Scientist: The target is a DNA-binding MarR family transcriptional regulator from Actinomycetes.

Target sequence: MESDRIEVLIGGGFNLAHRYARAATNRALRELGLDLRHLGVLGQLAQLGPVPQQALVDRLQLDKSSMVYVIDELERQGLAERRRSEEDRRRYAVHLTELGRTRLGEATTVSAEAMADLLTPFTAAEREQLHELLTRFVAHAATPVRTAGARPGDD

Starting binder: SLTFKDIIQLNIDQLSELLEELKKIHPKVRNSSRVKFLANKFKERVDQLESLRDELDSGNEDAIYEVMELLMSDEFDNLMDKVEDVIEEYSQ

A model of the two together, with the target as the first chain:
């Protein structure tokens, strides 16, 4: 196999792009006392409403100790809170507060600005093209693998 | 143009920078079992990437698969976050 294959270079490029985007966005979010882990939790809560902590672990791929740490920090800042579930009082659901919803909006703006800085080398048309290519990639990669009985040629 | 060797080297540089920042934090914290563990894990990653870079330079292109496995793991991102937490909490 050759290290010069475009498929290999694109894979490494995704890794570097992820690392640089994460670093720049976290640097910007720290001015709000947050990072991408906090933003991820706030975003999920805004999208799904109250959910058990385990659901956040599953969706965000953080280990349990990191999730506890992140949620504790959000509670300390008044952005989220653990409340007992009405359906099962032995369980907790994580709830987004009004302040948390406001801070999510601010964090989203700050994150978008950090990305805009990284995207400076690209024209508006090139940014649209990049988004289209990434969308197509993710749509394919997210397709479930079929089991016995599937027709040949399914990705 | 970006090469796979450039990809490896940029990762090495980023990890090495964080390792150097860990060395600058307060000695009481730096010498704790937790921070020593994180620093050792980072040094292991730097050493692994340097070894794989050298294997690629010598013509062992199978090293590409090991590099990608190492760089794409969720454990790698989690380790990075924990190190940055320590640096942010105890720097300055």
């Amino acid at each position: 196999m050759e290290s010069d294959r475009i498929e290999v270079l694109i894979g490494g490029g995704f890794n570097l792009a992820h690392r640089y985007a994460r670093a720049a966005t976290n640097r910007a979010l720290r001015e709000l006392g947050l990072d991408l882990r906090h933003l991820g939790v706030l975003g999920q809560l805004a999208q799904l409403g109250p959910v058990p902590q385990q659901a956040l672990v599953d969706r965000l791929q953080l280990d349990k100790s990191s999730m506890v740490y992140v949620i504790d920090e959000l509670e300390r800042q008044g952005l989220a809170e653990r409340r007992r579930s009405e359906e099962d009082r032995r369980r907790y659901a994580v709830h987004l507060t009004e302040l948390g919803r406001t801070r999510l909006g601010e964090a989203t703006t700050v994150s978008a600005e950090a990305m805009a800085d990284l995207l400076t080398p690209f024209t508006a048309a090139e940014r649209e093209q990049l988004h289209e290519l990434l969308t197509r990639f993710v749509a394919h990669a997210a397709t479930p693998v079929r089991t016995a009985g599937a027709r040949p040629g399914d990705d | 143009s970006l090469t796979f060797k450039d990809i490896i080297q940029l990762n090495i540089d980023q990890l090495s920078e964080l390792l150097e920042e860990l060395k600058k934090i307060h000695p009481k914290v730096r010498n704790s079992s937790r921070v020593k563990f994180l620093a050792n894990k980072f040094k292991e990653r730097v050493d692994q990437l340097e070894s794989l870079r050298d294997e690629l330079d010598s013509g062992n292109e199978d090293a590409i698969y090991e590099v990608m496995e190492l760089l794409m793991s969720d454990e790698f991102d989690n380790l990075m976050d924990k190190v940055e937490d320590v640096i942010e909490e105890y720097s300055q």

Colleague: Every structure and outcome here reflects a computed view of the interface, not a laboratory measurement.

Scientist: The first variant combines binder mutations Ile7→Phe and Asn11→Ala in helix 1. Ile7 rests against target Gly12 and Leu16, while Asn11 hydrogen-bonds to target Asn15 and Arg19. What happens?

Colleague: It is a poorer predicted binder. Phe7 keeps those neighbors and adds target Asn15, but Ala11 makes no steady contact. Either the lost hydrogen bonds or the bulkier ring could be responsible.

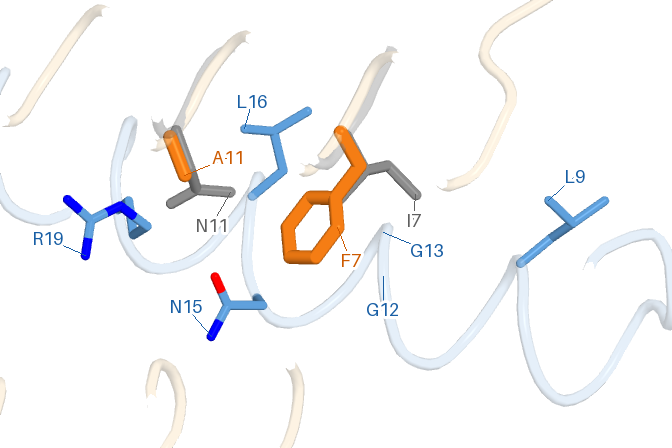
Ile7→Phe and Asn11→Ala, old side chains gray and new ones orange, with target Gly12, Asn15, Leu16 and Arg19 in blue. In every panel, a dashed line is a polar contact in that particular model; the discussion ignores those that don't recur across predictions.

Scientist: What about Asp77→Val with Glu84→Leu in helix 4? Asp77 hydrogen-bonds to target His18, and Glu84 forms a salt bridge with target Arg30.

Colleague: The pair is predicted to impair binding, leaving no reliable placement for the binder. Hydrophobic replacements probably cannot satisfy these polar partners, though neither mutation can be singled out.

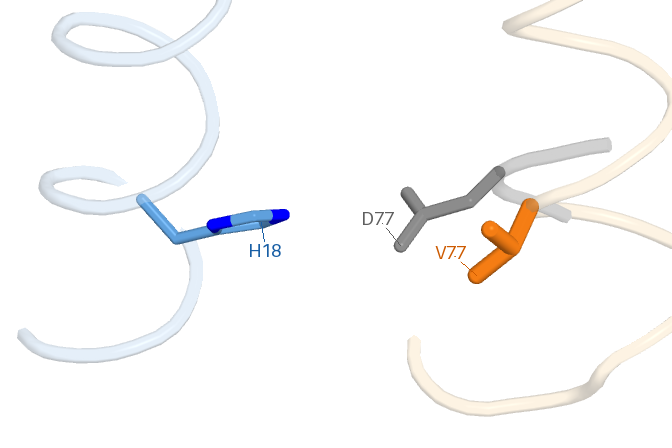
Asp77→Val beside target His18.

Scientist: And Asp85→Thr alone? Asp85 pairs with target Arg37 and touches Tyr69, but sits near the target's similarly charged Asp35.

Colleague: It is computed to be unfavorable, and the binding arrangement becomes uncertain. The salt bridge may be worth more than any relief from repulsion.

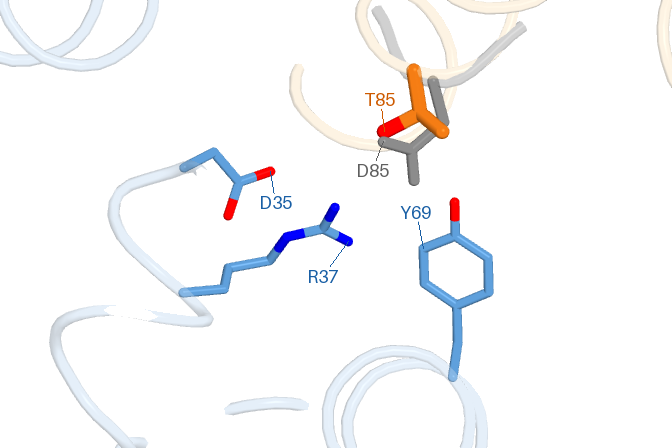
Asp85→Thr overlaid on the template's pose, with target Asp35, Arg37 and Tyr69.

Scientist: How about Glu84→Asp with Ile87→Leu? Glu84 pairs with target Arg30, while nearby Ile87 has no consistent target contact.

Colleague: Predicted binding is about unchanged. Asp84 retains the salt bridge and Leu87 stays uninvolved, so a shorter acid appears tolerable.

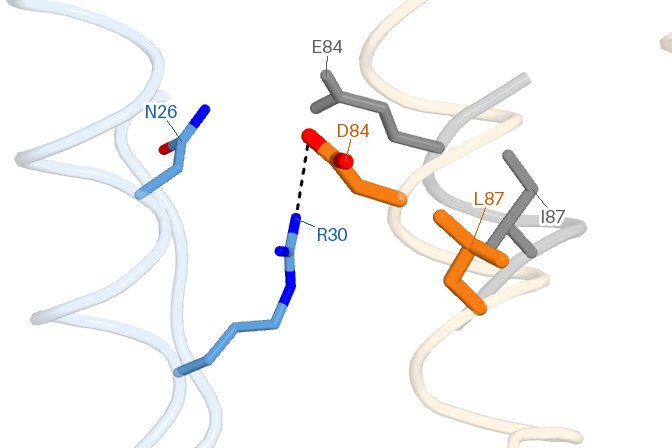
Glu84→Asp and Ile87→Leu with target Asn26 and Arg30.

Scientist: What does Ile7→Ser do, where isoleucine meets target Gly12 and Leu16?

Colleague: It is predicted to diminish binding, and no dependable pose emerges. Small, polar serine probably cannot cover the surface that glycine leaves open on the target helix.

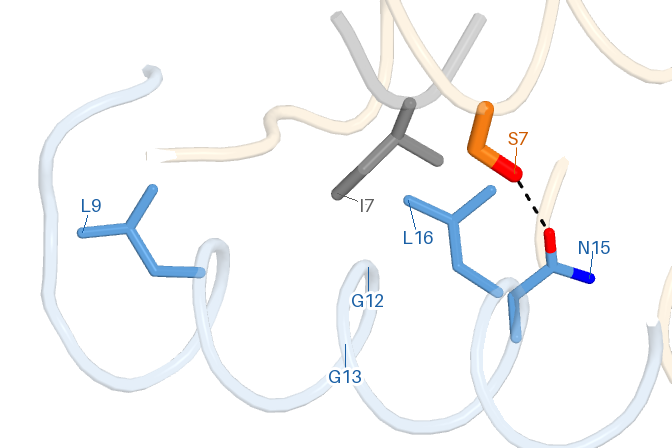
Ile7→Ser near target Leu9, Gly12 and Leu16.

Scientist: And Glu84→Asn, removing the charge that pairs with target Arg30?

Colleague: That is computed to be roughly neutral. Asn84 only grazes the arginine, suggesting this salt bridge is dispensable.

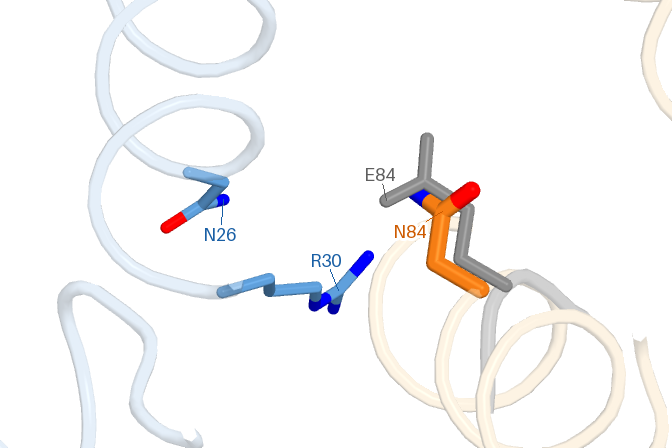
Glu84→Asn with target Asn26 and Arg30.

Scientist: Consider Tyr65→Phe in helix 3 with Asp74→Asn in helix 4. Tyr65 has no steady target partner, and Asp74 just brushes target Gln61.

Colleague: Expected binding stays similar. Each replacement behaves like its predecessor, so both positions seem peripheral.

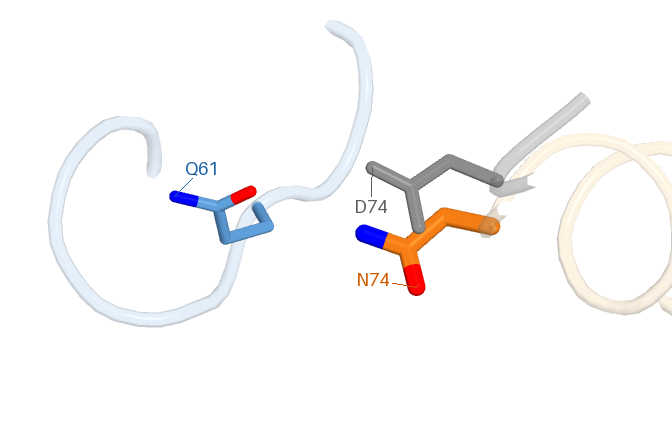
Asp74→Asn near target Gln61.

Scientist: What about Arg30→Pro with Glu88→Leu? The binder's Arg30 lies in a loop without steady target contact. Glu88, in helix 4, forms a salt bridge with the target's own Arg30.

Colleague: This variant is a better predicted binder and becomes the template. Leu88 nestles against target Arg30, Gly33, Leu34 and Asp35, and binder Glu21 gains salt bridges to target Arg27 and Arg30. Leucine plausibly fits that target loop while removing a negative charge near Asp35. Pro30 makes no lasting contact but could contribute indirectly.

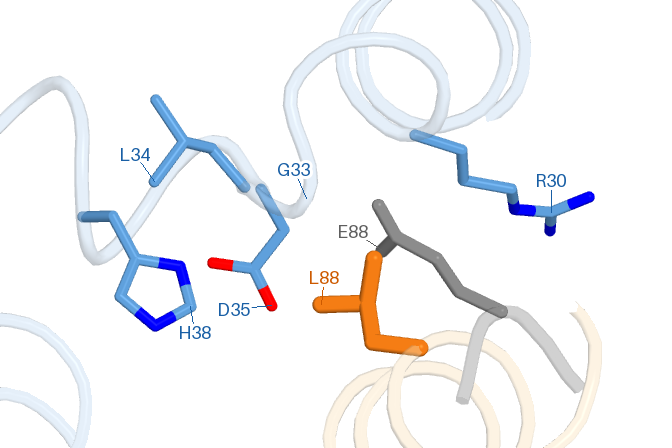
Glu88→Leu, the old binder overlaid on the new pose, with target Arg30, Gly33, Leu34 and Asp35.

Scientist: Next come Leu10→Phe in helix 1 and Met80→Asp in helix 4. Leu10 touches target Leu16, and Met80 lies against target Arg19.

Colleague: Predicted binding holds about level, so the template stays. Phe10 still meets Leu16, and Asp80 forms salt bridges with target Arg19 and Arg22. These new pairings bring no evident net benefit, which the contacts don't explain.

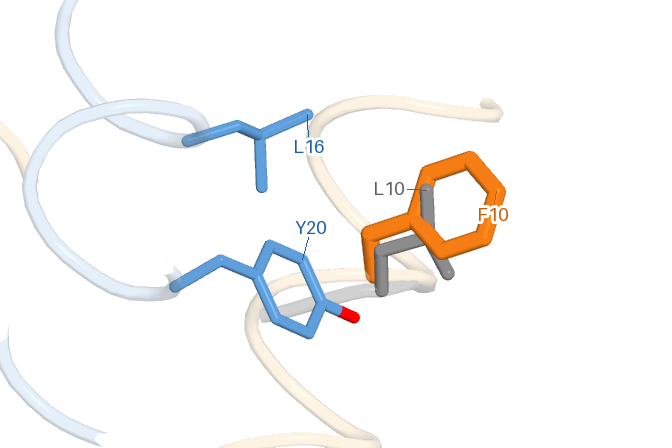
Leu10→Phe with target Leu16 and Tyr20.

Scientist: And Leu10→Tyr with Asp85→Ala? That alters the contact with target Leu16 and those with target Arg37 and Tyr69.

Colleague: This is expected to be a weaker binder. Tyr10 adds target Tyr20, but Ala85 hardly reaches Arg37, and binder Asp81 stops resting against that arginine. Losing the salt bridge is a plausible cause, consistent with Asp85→Thr, although tyrosine may share the blame.

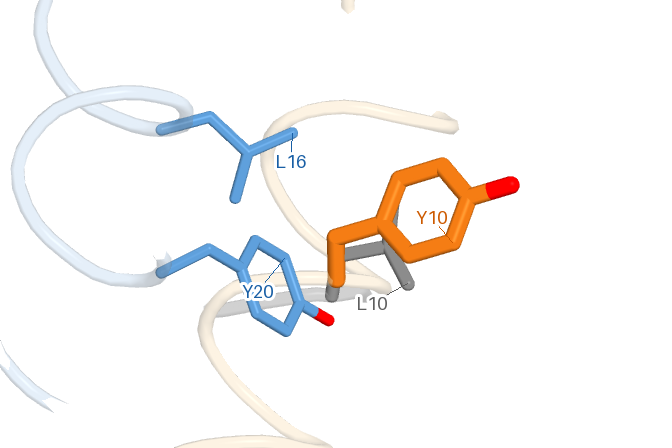
Leu10→Tyr with target Leu16 and Tyr20.

Scientist: What of Leu18→Tyr with Phe76→Met? Leu18, in helix 1, has no steady target contact, while Phe76, in helix 4, leans on target Arg19.

Colleague: Together they are predicted to improve binding, and both enter the template. Tyr18 lightly touches target Ala23, and Met76 stays against Arg19. Such small contact changes don't explain the gain or show which mutation matters.

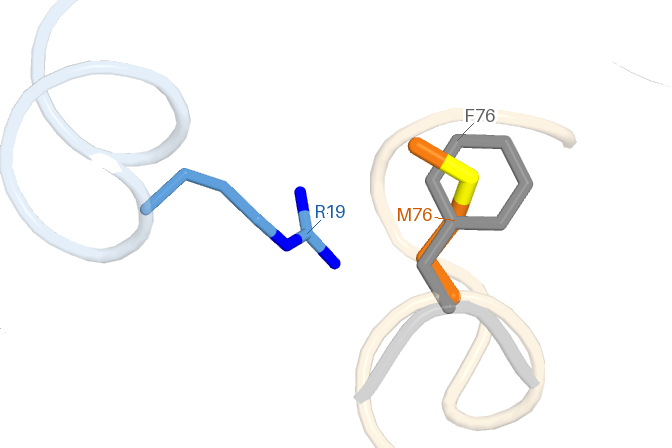
Phe76→Met beside target Arg19.

Scientist: How about Ile7→Val with Leu71→Gln? Ile7 now covers target Leu9, Gly12 and Leu16. The backbone of Leu71, in helix 3, hydrogen-bonds to target Asn15 and Arg19.

Colleague: The combination is computed to be unfavorable. Val7 keeps only Leu16, while Gln71 adds a side-chain hydrogen bond to Asn15 but loses the backbone bond to Arg19. Reduced coverage at position 7 would fit the serine result, but either mutation could contribute.

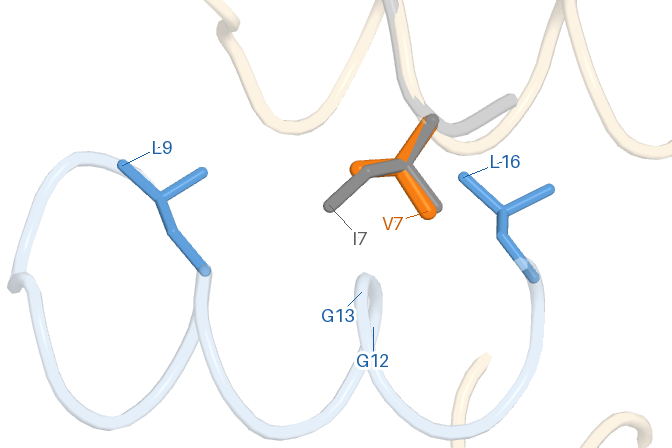
Ile7→Val with target Leu9, Gly12 and Leu16.

Scientist: And Gln14→Leu alone? This helix 1 glutamine lies against target Arg19 and hydrogen-bonds to its backbone.

Colleague: It is predicted to boost binding and joins the template. Leu14 contacts target Arg19 and Tyr20. Binder Leu10 also engages Tyr20, and binder Glu17 pairs with target Arg27, though some contacts with target Asn15 and Leu16 disappear. Leucine probably suits the nonpolar surface of the arginine's carbon chain and the tyrosine ring.

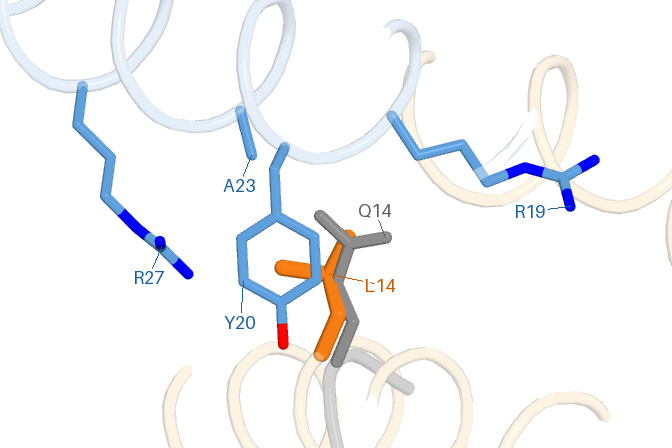
Gln14→Leu with target Arg19, Tyr20, Ala23 and Arg27.

Scientist: What does Met72→Phe do in helix 3, where methionine touches target Asn15?

Colleague: It makes little difference to predicted binding and isn't kept. Phe72 adds target Gly11, while binder Glu21 loses its bridge to target Arg30, so the changes may cancel.

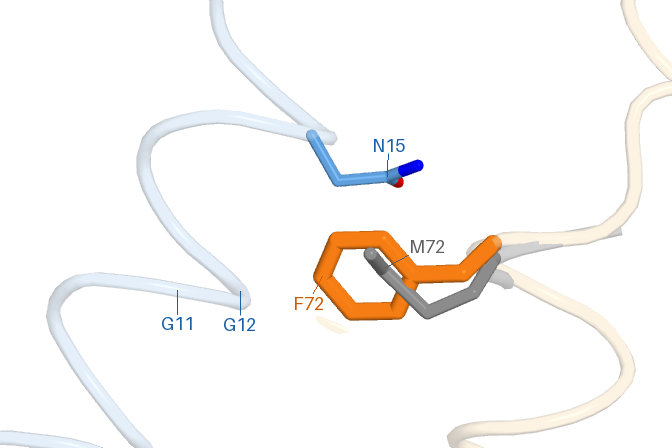
Met72→Phe with target Gly11, Gly12 and Asn15.

Scientist: And Leu14→Tyr with Glu21→Gln, both in helix 1? Leu14 sits against target Arg19 and Tyr20, and Glu21 bridges target Arg27 and Arg30.

Colleague: That is a far poorer predicted binder. Tyr14 hydrogen-bonds to target Arg19's backbone and trades Tyr20 for Ala23, while Gln21 has no steady partner. Binder Leu10 and Glu17 also lose target Tyr20 and Arg27, respectively. The larger ring, the missing charge or both may unseat this stretch of helix.

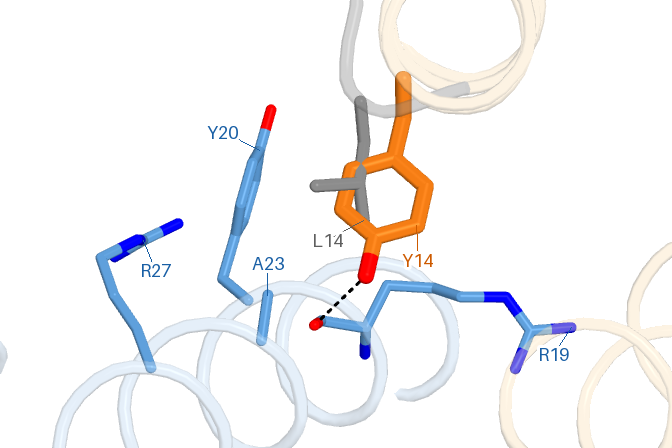
Leu14→Tyr with target Arg19, Tyr20, Ala23 and Arg27.

Scientist: Which design is best overall?

Colleague: The template carrying Gln14→Leu, Leu18→Tyr, Arg30→Pro, Phe76→Met and Glu88→Leu. It is expected to be a far stronger binder than the start, and its interface is confidently predicted.

Final binder: SLTFKDIIQLNIDLLSEYLEELKKIHPKVPNSSRVKFLANKFKERVDQLESLRDELDSGNEDAIYEVMELLMSDEMDNLMDKVEDVILEYSQ

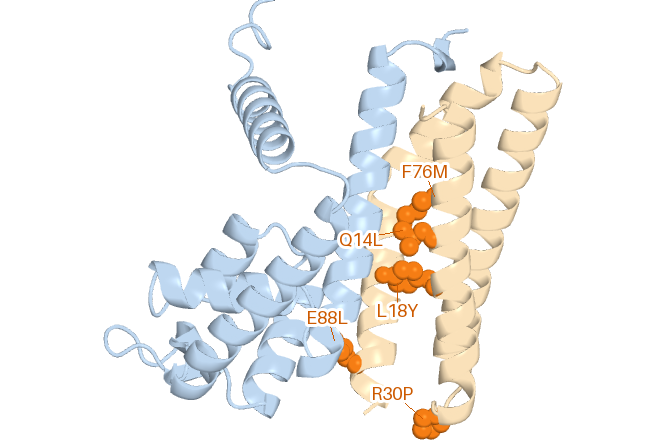
The final complex, target pale blue and binder pale orange, with side chains that differ from the start as orange spheres.

Scientist: So what does this target want from a binder?

Colleague: The predictions favor medium-sized aliphatic side chains: Ile7 over target Leu9 and Gly12, Leu14 against target Arg19 and Tyr20, and probably Leu88 at the target's Gly33–Asp35 loop. They also favor acids facing the target's arginines, notably Asp85 at Arg37 and possibly Glu21 at Arg27 and Arg30. Binder Tyr18 and Met76 are supported only as a pair, and position 84 tolerates neutral asparagine.

They argue against a small polar residue at position 7 or removing the acid at 85. Paired mutations also caution against making both 77 and 84 hydrophobic, and especially against tyrosine at 14 with an uncharged residue at 21.